# Designing a nanobody against a response regulator domain

Our target was a response regulatory domain-containing protein from Alphaproteobacteria. The site lay across helices and neighbouring loops, with a mix of hydrophobic and charged side chains.

The target sequence: MAASQKILLVEDEYLIRMLLEDMLDDLGYSVVGAAGSVSEASKLASSTECDVAILDVNLDGQEVFPVADILASRGLPFVFVTGYGGAGLPEQYRSRPTLQKPFQLDELSKTLDAILTQ

The starting nanobody: QVQLVESGGGLVQPGGSLRLSCAASGFTISDSLMTWVRQAPGKGPEWIAVIQGDQSASRTDSTKGRFTISRDNAKNTLYLQMTSLKPEDTALYYCAKVKIVGDKAEIEYRGPGTQVTVSS

Predicted starting complex, target first:
């Protein structure tokens, strides 16, 4: 990749957000925005210039899907992160990439690379 | 028997440096998600930095680059290198083994901590 790809990160658990930021930095990505609530994330999703978003499905008891709807309307790719498999995703998002927590650096790398090299 | 024992704390002047150590026994730190947490008087606990997997060091932390978490797998020891210390860094620092349960991070084991006091 000639330039750092830009990531919007949506994760409410601070330790997990920190872990993801560290993994993304190791992989050479740039986190250009981070949010821990649906409200904050919706604002960022509406305006932030990013190449891909990483969306934790459960944000402090709220589901991330309103944020996903905004990103989809902008044609921006995203991957879901969940503590359980993708079985609970709405029909329109069942084919989207999903990472199950906990995941390792190489799983994150492969998933993002596949999305960004399409 | 799992044990985590921190050392390296103490009194230091603003702008100084300290390296905290966390000796682990009863489990292998290289197989684990490990963190440093601090707790200042009257405040809740604060995650400082995290390391997992095959990482030997991590640059991302809550102090915007002043603190670096690392490990020595041969010694089964976790480190926190602290630089540019400020009075606001005064706290009890402890290391912890963390597990992810569903969408939450949970402390599985922690040490008793080592006190860091930054004062002129």
């Amino acid at each position: 990749m000639a330039a750092s790809q830009k990531i919007l990160l949506v994760e409410d658990e601070y330790l997990i957000r920190m872990l993801l930021e560290d993994m993304l930095d190791d992989l050479g990505y740039s986190v250009v925005g981070a949010a821990g609530s649906v409200s904050e994330a919706s604002k960022l999703a509406s305006s932030t210039e990013c190449d891909v978003a990483i969306l934790d499905v459960n944000l402090d008891g709220q589901e991330v899907f309103p944020v996903a709807d905004i990103l989809a309307s902008r044609g921006l790719p995203f991957v879901f992160v969940t503590g359980y498999g993708g079985a609970g995703l709405p029909e329109q998002y069942r084919s989207r990439p999903t990472l199950q927590k906990p995941f390792q650096l190489d799983e994150l790398s492969k998933t993002l690379d596949a999305i960004l090299t399409q | 028997q799992v044990q985590l024992v921190e050392s390296g704390g103490g009194l230091v002047q603003p702008g100084g440096s300290l390296r905290l150590s966390c000796a682990a026994s009863g489990f292998t730190i290289s197989d684990s998600l490990m963190t440093w947490v601090r707790q200042a008087p009257g405040k809740g606990p604060e995650w400082i930095a995290v390391i997992q997997g095959d990482q030997s060091a991590s640059r991302t932390d809550s102090t915007k680059g002043r603190f670096t978490i690392s490990r020595d797998n041969a010694k089964n020891t976790l480190y926190l290198q602290m630089t540019s210390l400020k009075p606001e860094d005064t706290a009890l620092y402890y290391c912890a083994k963390v597990k992810i349960v569903g969408d939450k991070a949970e402390i599985e084991y922690r040490g008793p901590g080592t006190q860091v006091t930054v004062s002129s």

Numbering runs sequentially along each chain, with no antibody scheme. Every structure and outcome here was predicted by computer, and none was tested at the bench.

At the start, the binder's W47, V50 and V98 gathered around target L15. CDR2 reached the target's D22 and D26, while CDR3 lay against its E13, I16 and P102.

## Round 1: S56T, S58G and K104R

With S56T, S58G and K104R, computed binding went up. Binder K104 had only brushed the target's D12 and E13, whereas arginine, with its broad charged tip, formed salt bridges to both. Binder G58 gave up a hydrogen bond to target D22, and T56 had no steady partner. The salt bridges seemed the likeliest cause, though the replacements were not separated. All three entered the current lead.

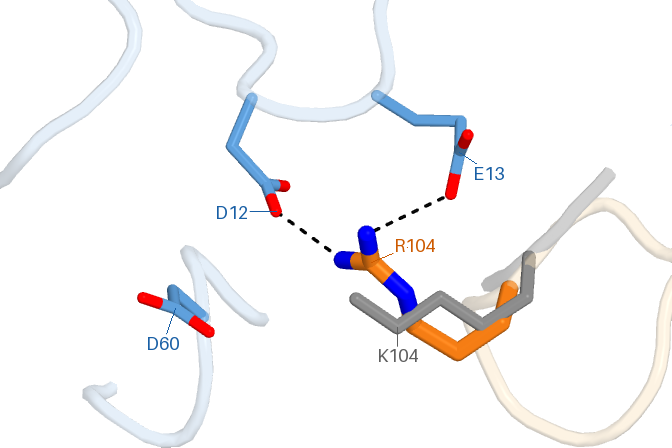
K104R is shown with the old side chain in gray, the new one in orange, and target D12, E13 and D60 in blue. Here and below, any dashes link polar atoms that lie close in one sampled model; the description keeps to bonds found in a majority of the models.

## Round 2: L33V, G102L and D103P

L33V, G102L and D103P brought a large predicted loss, and the nanobody could no longer be placed reliably. Binder L33 had rested on target L19, and the backbone of binder D103 had hydrogen-bonded to target K101. Proline in place of aspartate and leucine in place of flexible glycine may have distorted CDR3. We kept the current lead.

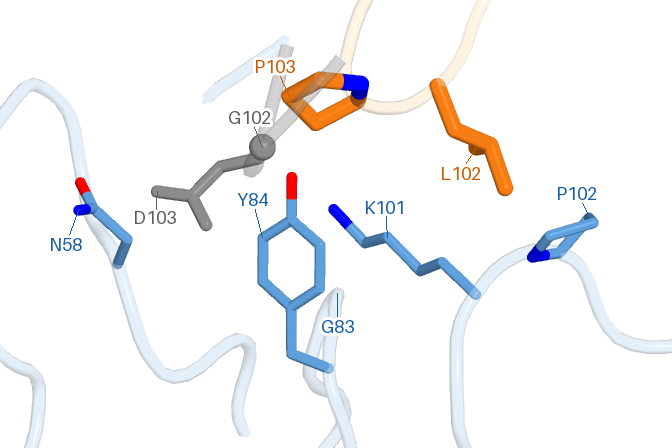
D103P and G102L appear beside target N58, G83, Y84 and K101.

## Round 3: T35E, Q52G and G53V

Computed binding went down sharply with T35E, Q52G and G53V, leaving no trustworthy pose. Glycine removed a binder side chain that had lain against target L19, M23, F103 and Q104. T35E also put a charge where the binder had grazed the target's oily L15. Either could have hurt, as could the valine.

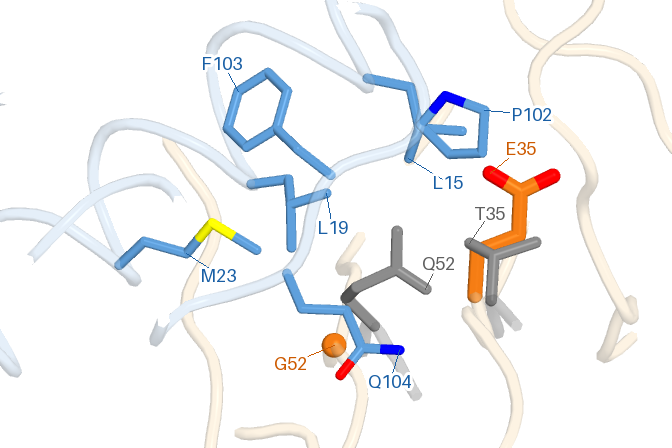
Q52G and T35E are drawn with target L15, L19, M23 and F103.

## Round 4: L33E

L33E alone produced a large predicted loss. No dependable pose remained, but the binder's leucine had touched target L19, and a carboxylate was probably costly to bury against such a nonpolar surface.

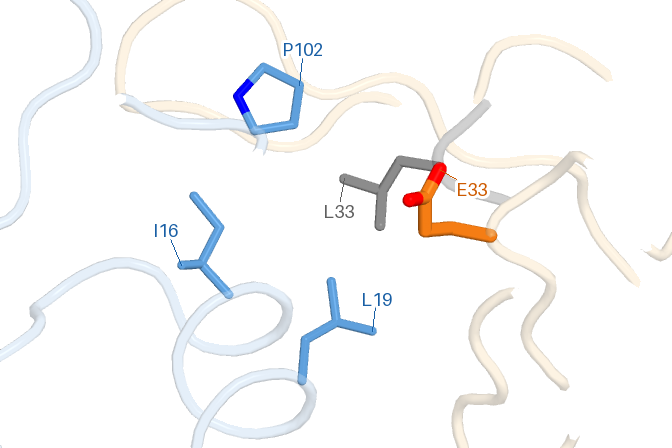
L33E is shown near target I16, L19 and P102.

## Round 5: G53I, Q55N and A105K

Next came G53I, Q55N and A105K, and computed binding went far down, with no convincing placement. Binder A105 had nestled against target E13 and L15, where lysine may not have fitted. Binder Q55 had hydrogen-bonded to target D22, perhaps beyond asparagine's reach, and isoleucine added bulk near target Q104. The blame could not be divided.

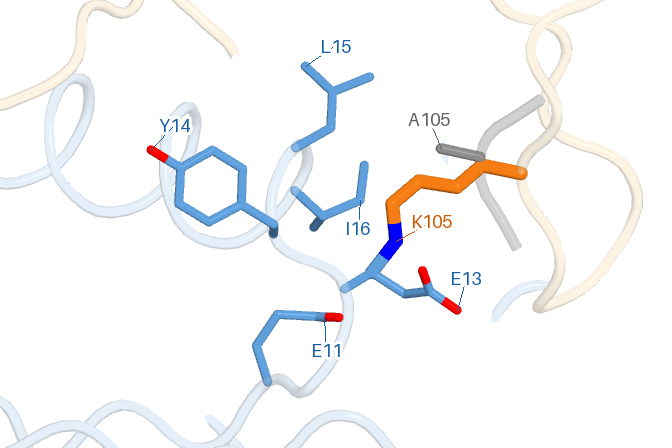
A105K appears with target E13, Y14 and L15.

## Round 6: L33S, G53L and D54N

A large predicted loss followed L33S, G53L and D54N, and the pose became uncertain. Serine offered little to target L19, and leucine may have strained CDR2 where glycine had been. Binder D54 had hydrogen-bonded to the backbone of target L105 and D106, but its part in the loss was unclear.

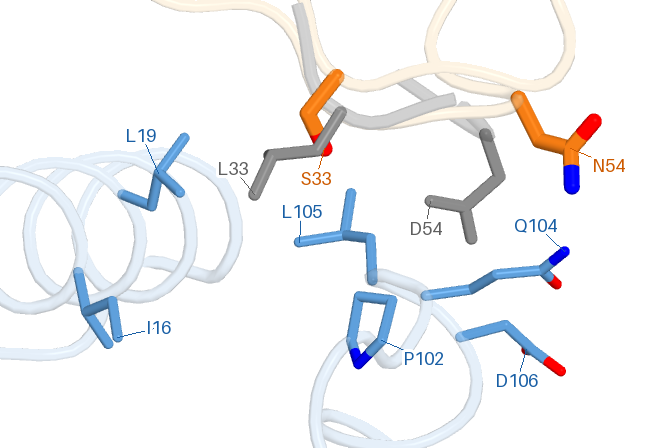
D54N and L33S are drawn with target L19, Q104, L105 and D106.

## Round 7: Q52Y, Q55S and A57G

Q52Y, Q55S and A57G gave a predicted gain and were carried forward. Binder Y52 lay against target L19, P102 and F103, a hydrophobic patch that plausibly suited a ring. Yet the old glutamines' hydrogen bonds to target F103 and D22 disappeared, binder L33 eased off target L19, and binder G57 only skimmed target D22. The contacts alone did not fully explain the gain.

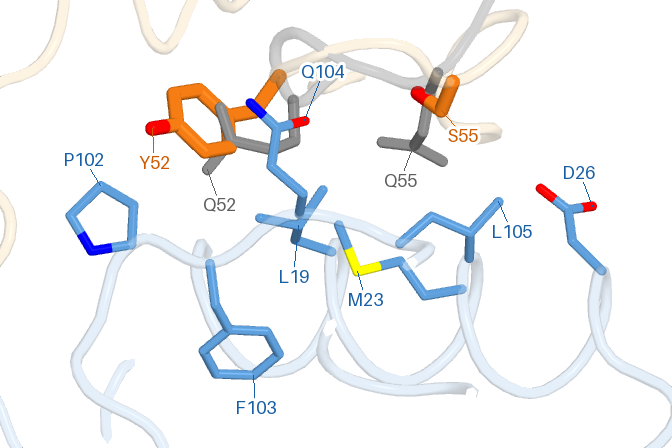
Q52Y and Q55S are shown with target L19, M23, P102 and F103.

## Round 8: V50I, R59K and I100V

With V50I, R59K and I100V, computed binding went down. Binder I50 kept valine's partners, and K59 gained salt bridges to target D25 and D26. However, the binder's shorter V100 withdrew from target I16 and P102, and its Y52 slid off target P102 and F103. The lost packing may have outweighed the new charge pairs.

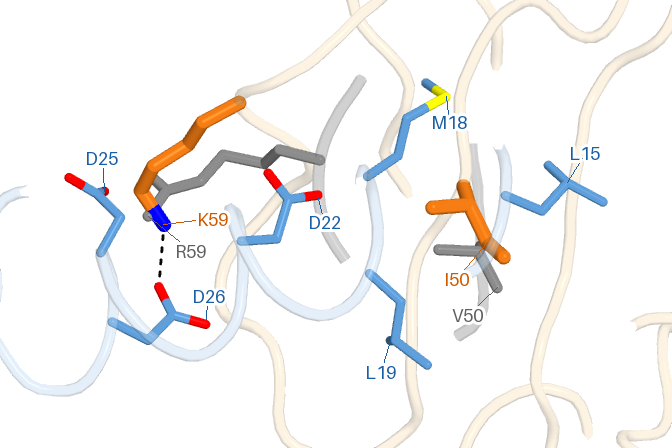
V50I and R59K appear with target L15, M18, L19, D25 and D26.

## Round 9: V98F

V98F left computed binding essentially unchanged, so valine stayed. The larger ring met target L15, just as valine had. Binder L33 regained target L19, while binder Y52 traded target P102 and F103 for D22 and M23, shifts that apparently cancelled out.

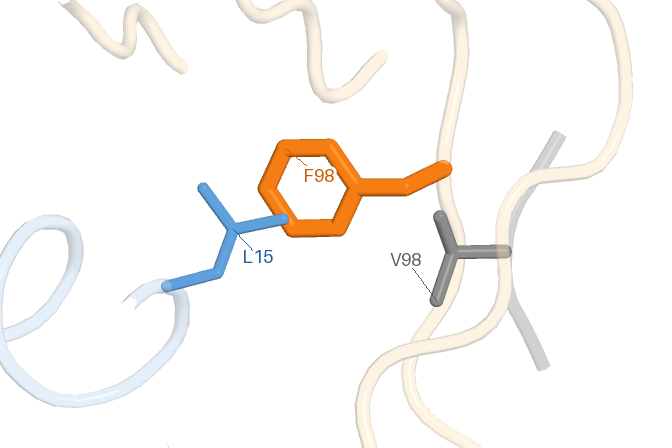
V98F is drawn beside target L15.

## Round 10: Y52N

Y52N resulted in a predicted loss. The binder's asparagine still touched target L19, but no longer P102 or F103, and binder A105 lost its backbone hydrogen bond to target E13. This single replacement suggested that tyrosine's reach across the patch mattered.

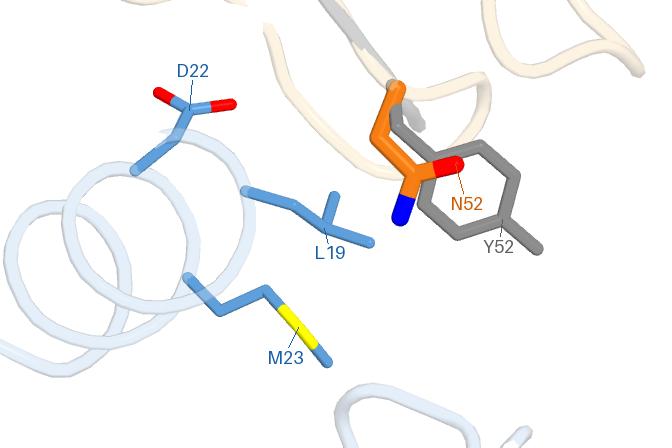
Y52N is shown with target L19, D22 and M23, with the old binder laid onto the new pose.

## Round 11: L33W

Computed binding went down with L33W. Where leucine had made only glancing contact, tryptophan spread over target I16, L19, K101, P102 and F103. Meanwhile, binder Y52 left target P102, and binder A105 stopped packing against target E13. The big ring may have unsettled its neighbours, though the contacts gave no clear answer.

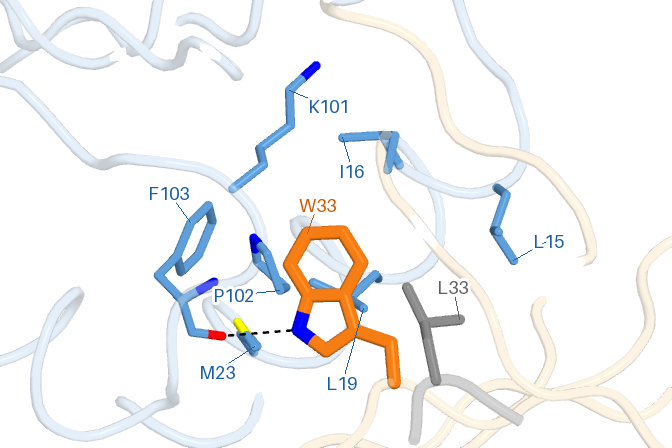
L33W appears among target I16, L19, K101, P102 and F103.

## Round 12: G53T, G58H and D103Y

G53T, G58H and D103Y sent computed binding steeply down, with no reliable pose. Binder D103 had sat near target D56, a like charge, but had also hydrogen-bonded to the backbone of target G83 and pressed against N58, Y84 and K101. Tyrosine removed the repulsion yet may have been too large, and the loss of the two glycines could equally have been responsible.

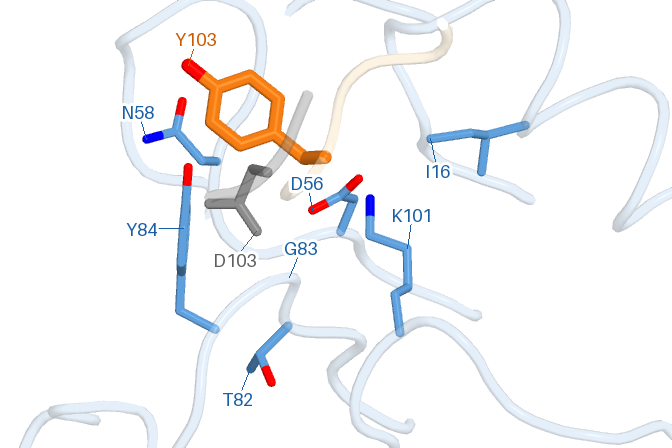
D103Y is drawn with target D56, N58, G83, Y84 and K101.

## Round 13: V50W, G53L and S55I

For V50W, G53L and S55I, the predicted loss was large. Binder V50 had fitted against target L15, M18 and L19, whereas tryptophan met L19 and D22. Binder Y52 came away from its hydrophobic patch, perhaps crowded out. Binder L53 merely grazed target Q104, and a new contact from binder I55 to target L105 did not compensate.

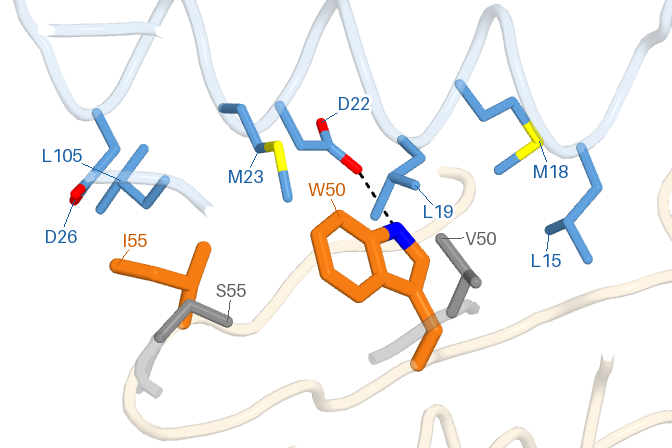
V50W and S55I are shown with target L15, M18, L19, D22 and L105.

## Round 14: D54G

Computed binding went up with D54G, which joined the current lead. The position itself lost a backbone hydrogen bond to target Q104, but its neighbours gained. Binder Y52 hydrogen-bonded to target Q104, binder S55 did so to target D22, and binder G53 paired backbone to backbone with target L105. Glycine probably let the loop settle into a better shape.

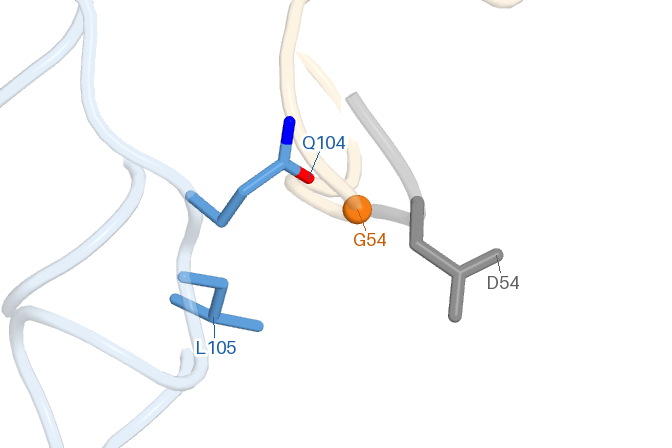
D54G appears beside target Q104 and L105.

## Round 15: Y52W, G54K and G57K

Y52W, G54K and G57K led to a large predicted loss. Tryptophan still covered target L19 and F103, but neither lysine found a firm partner. The binder's G53, S55 and T56 lost hydrogen bonds to target L105, D22 and D26, respectively. Replacing the glycines may have reshaped the loop, although the larger ring could have contributed.

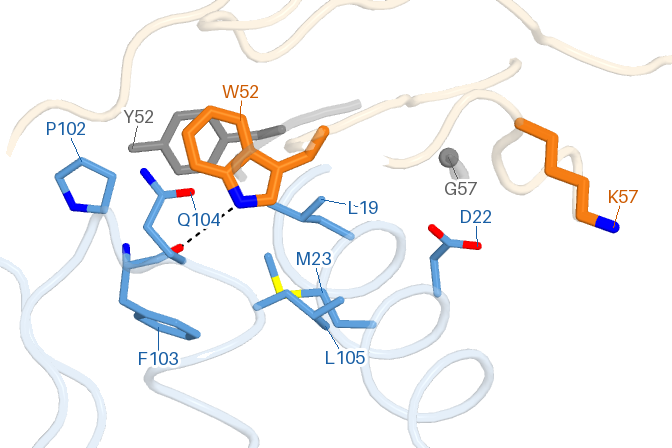
Y52W and G57K are drawn with target L19, D22, M23 and F103.

## Round 16: G54D, T56S and G58A

With G54D, T56S and G58A, computed binding went down. Binder S56 preserved the hydrogen bonds to target D22 and D26, and binder A58 added packing against target M18 and D22. But the bonds from binder Y52 to target Q104 and binder G53 to target L105 vanished. Both had arrived with D54G, which pointed to the returning aspartate as the cause.

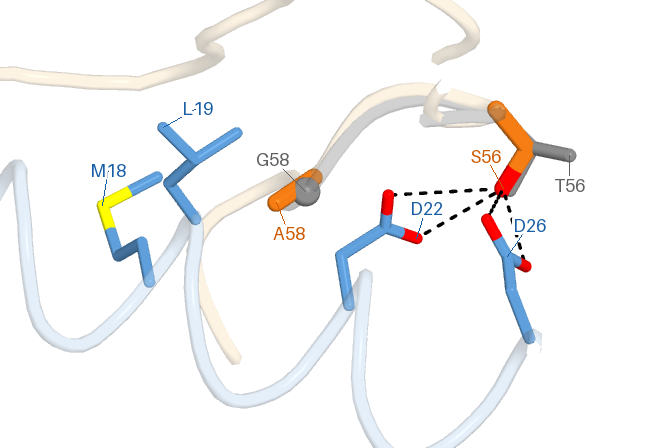
T56S and G58A are shown with target M18, D22 and D26.

## What this target wanted from a binder

The best design came from round 14, a large predicted gain over the start with a confidently modelled interface. It carried Q52Y, D54G, Q55S, S56T, A57G, S58G and K104R.

Its sequence: QVQLVESGGGLVQPGGSLRLSCAASGFTISDSLMTWVRQAPGKGPEWIAVIYGGSTGGRTDSTKGRFTISRDNAKNTLYLQMTSLKPEDTALYYCAKVKIVGDRAEIEYRGPGTQVTVSS

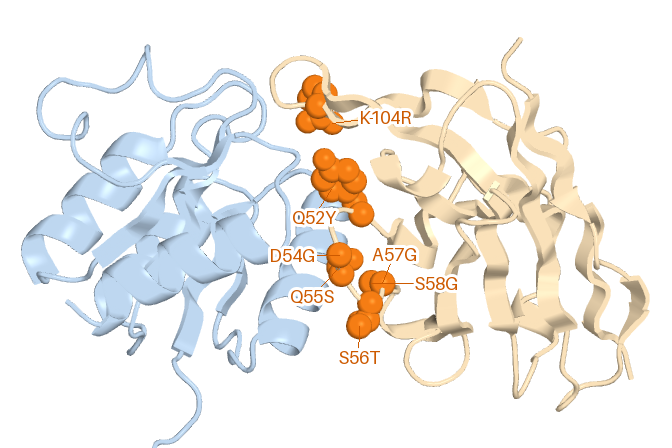
The whole final complex shows the target in pale blue and the binder in pale orange, with side chains that differ from the start as orange spheres.

The predictions favored a hydrophobic centre without added bulk. The binder's W47, V50 and V98 covered target L15, its I100 reached target I16 and P102, and its Y52 spanned target L19, P102 and F103.

Around that centre, they favored polar partners for the target's acids: binder R104 for D12 and E13, and the small hydroxyl-bearing S55 and T56 for D22 and D26, though these arrived in groups. A glycine-rich CDR2 lay close against the target, with binder G54 the best-supported choice, while binder D103 and A105 held CDR3 through backbone hydrogen bonds.

The predictions disfavored a negative charge or a large ring at binder position 33, and asparagine at 52. Every combination that replaced binder G53 or D103 fared badly, although neither was changed alone. Extra contacts were no guarantee of a predicted gain when they came at the expense of existing ones.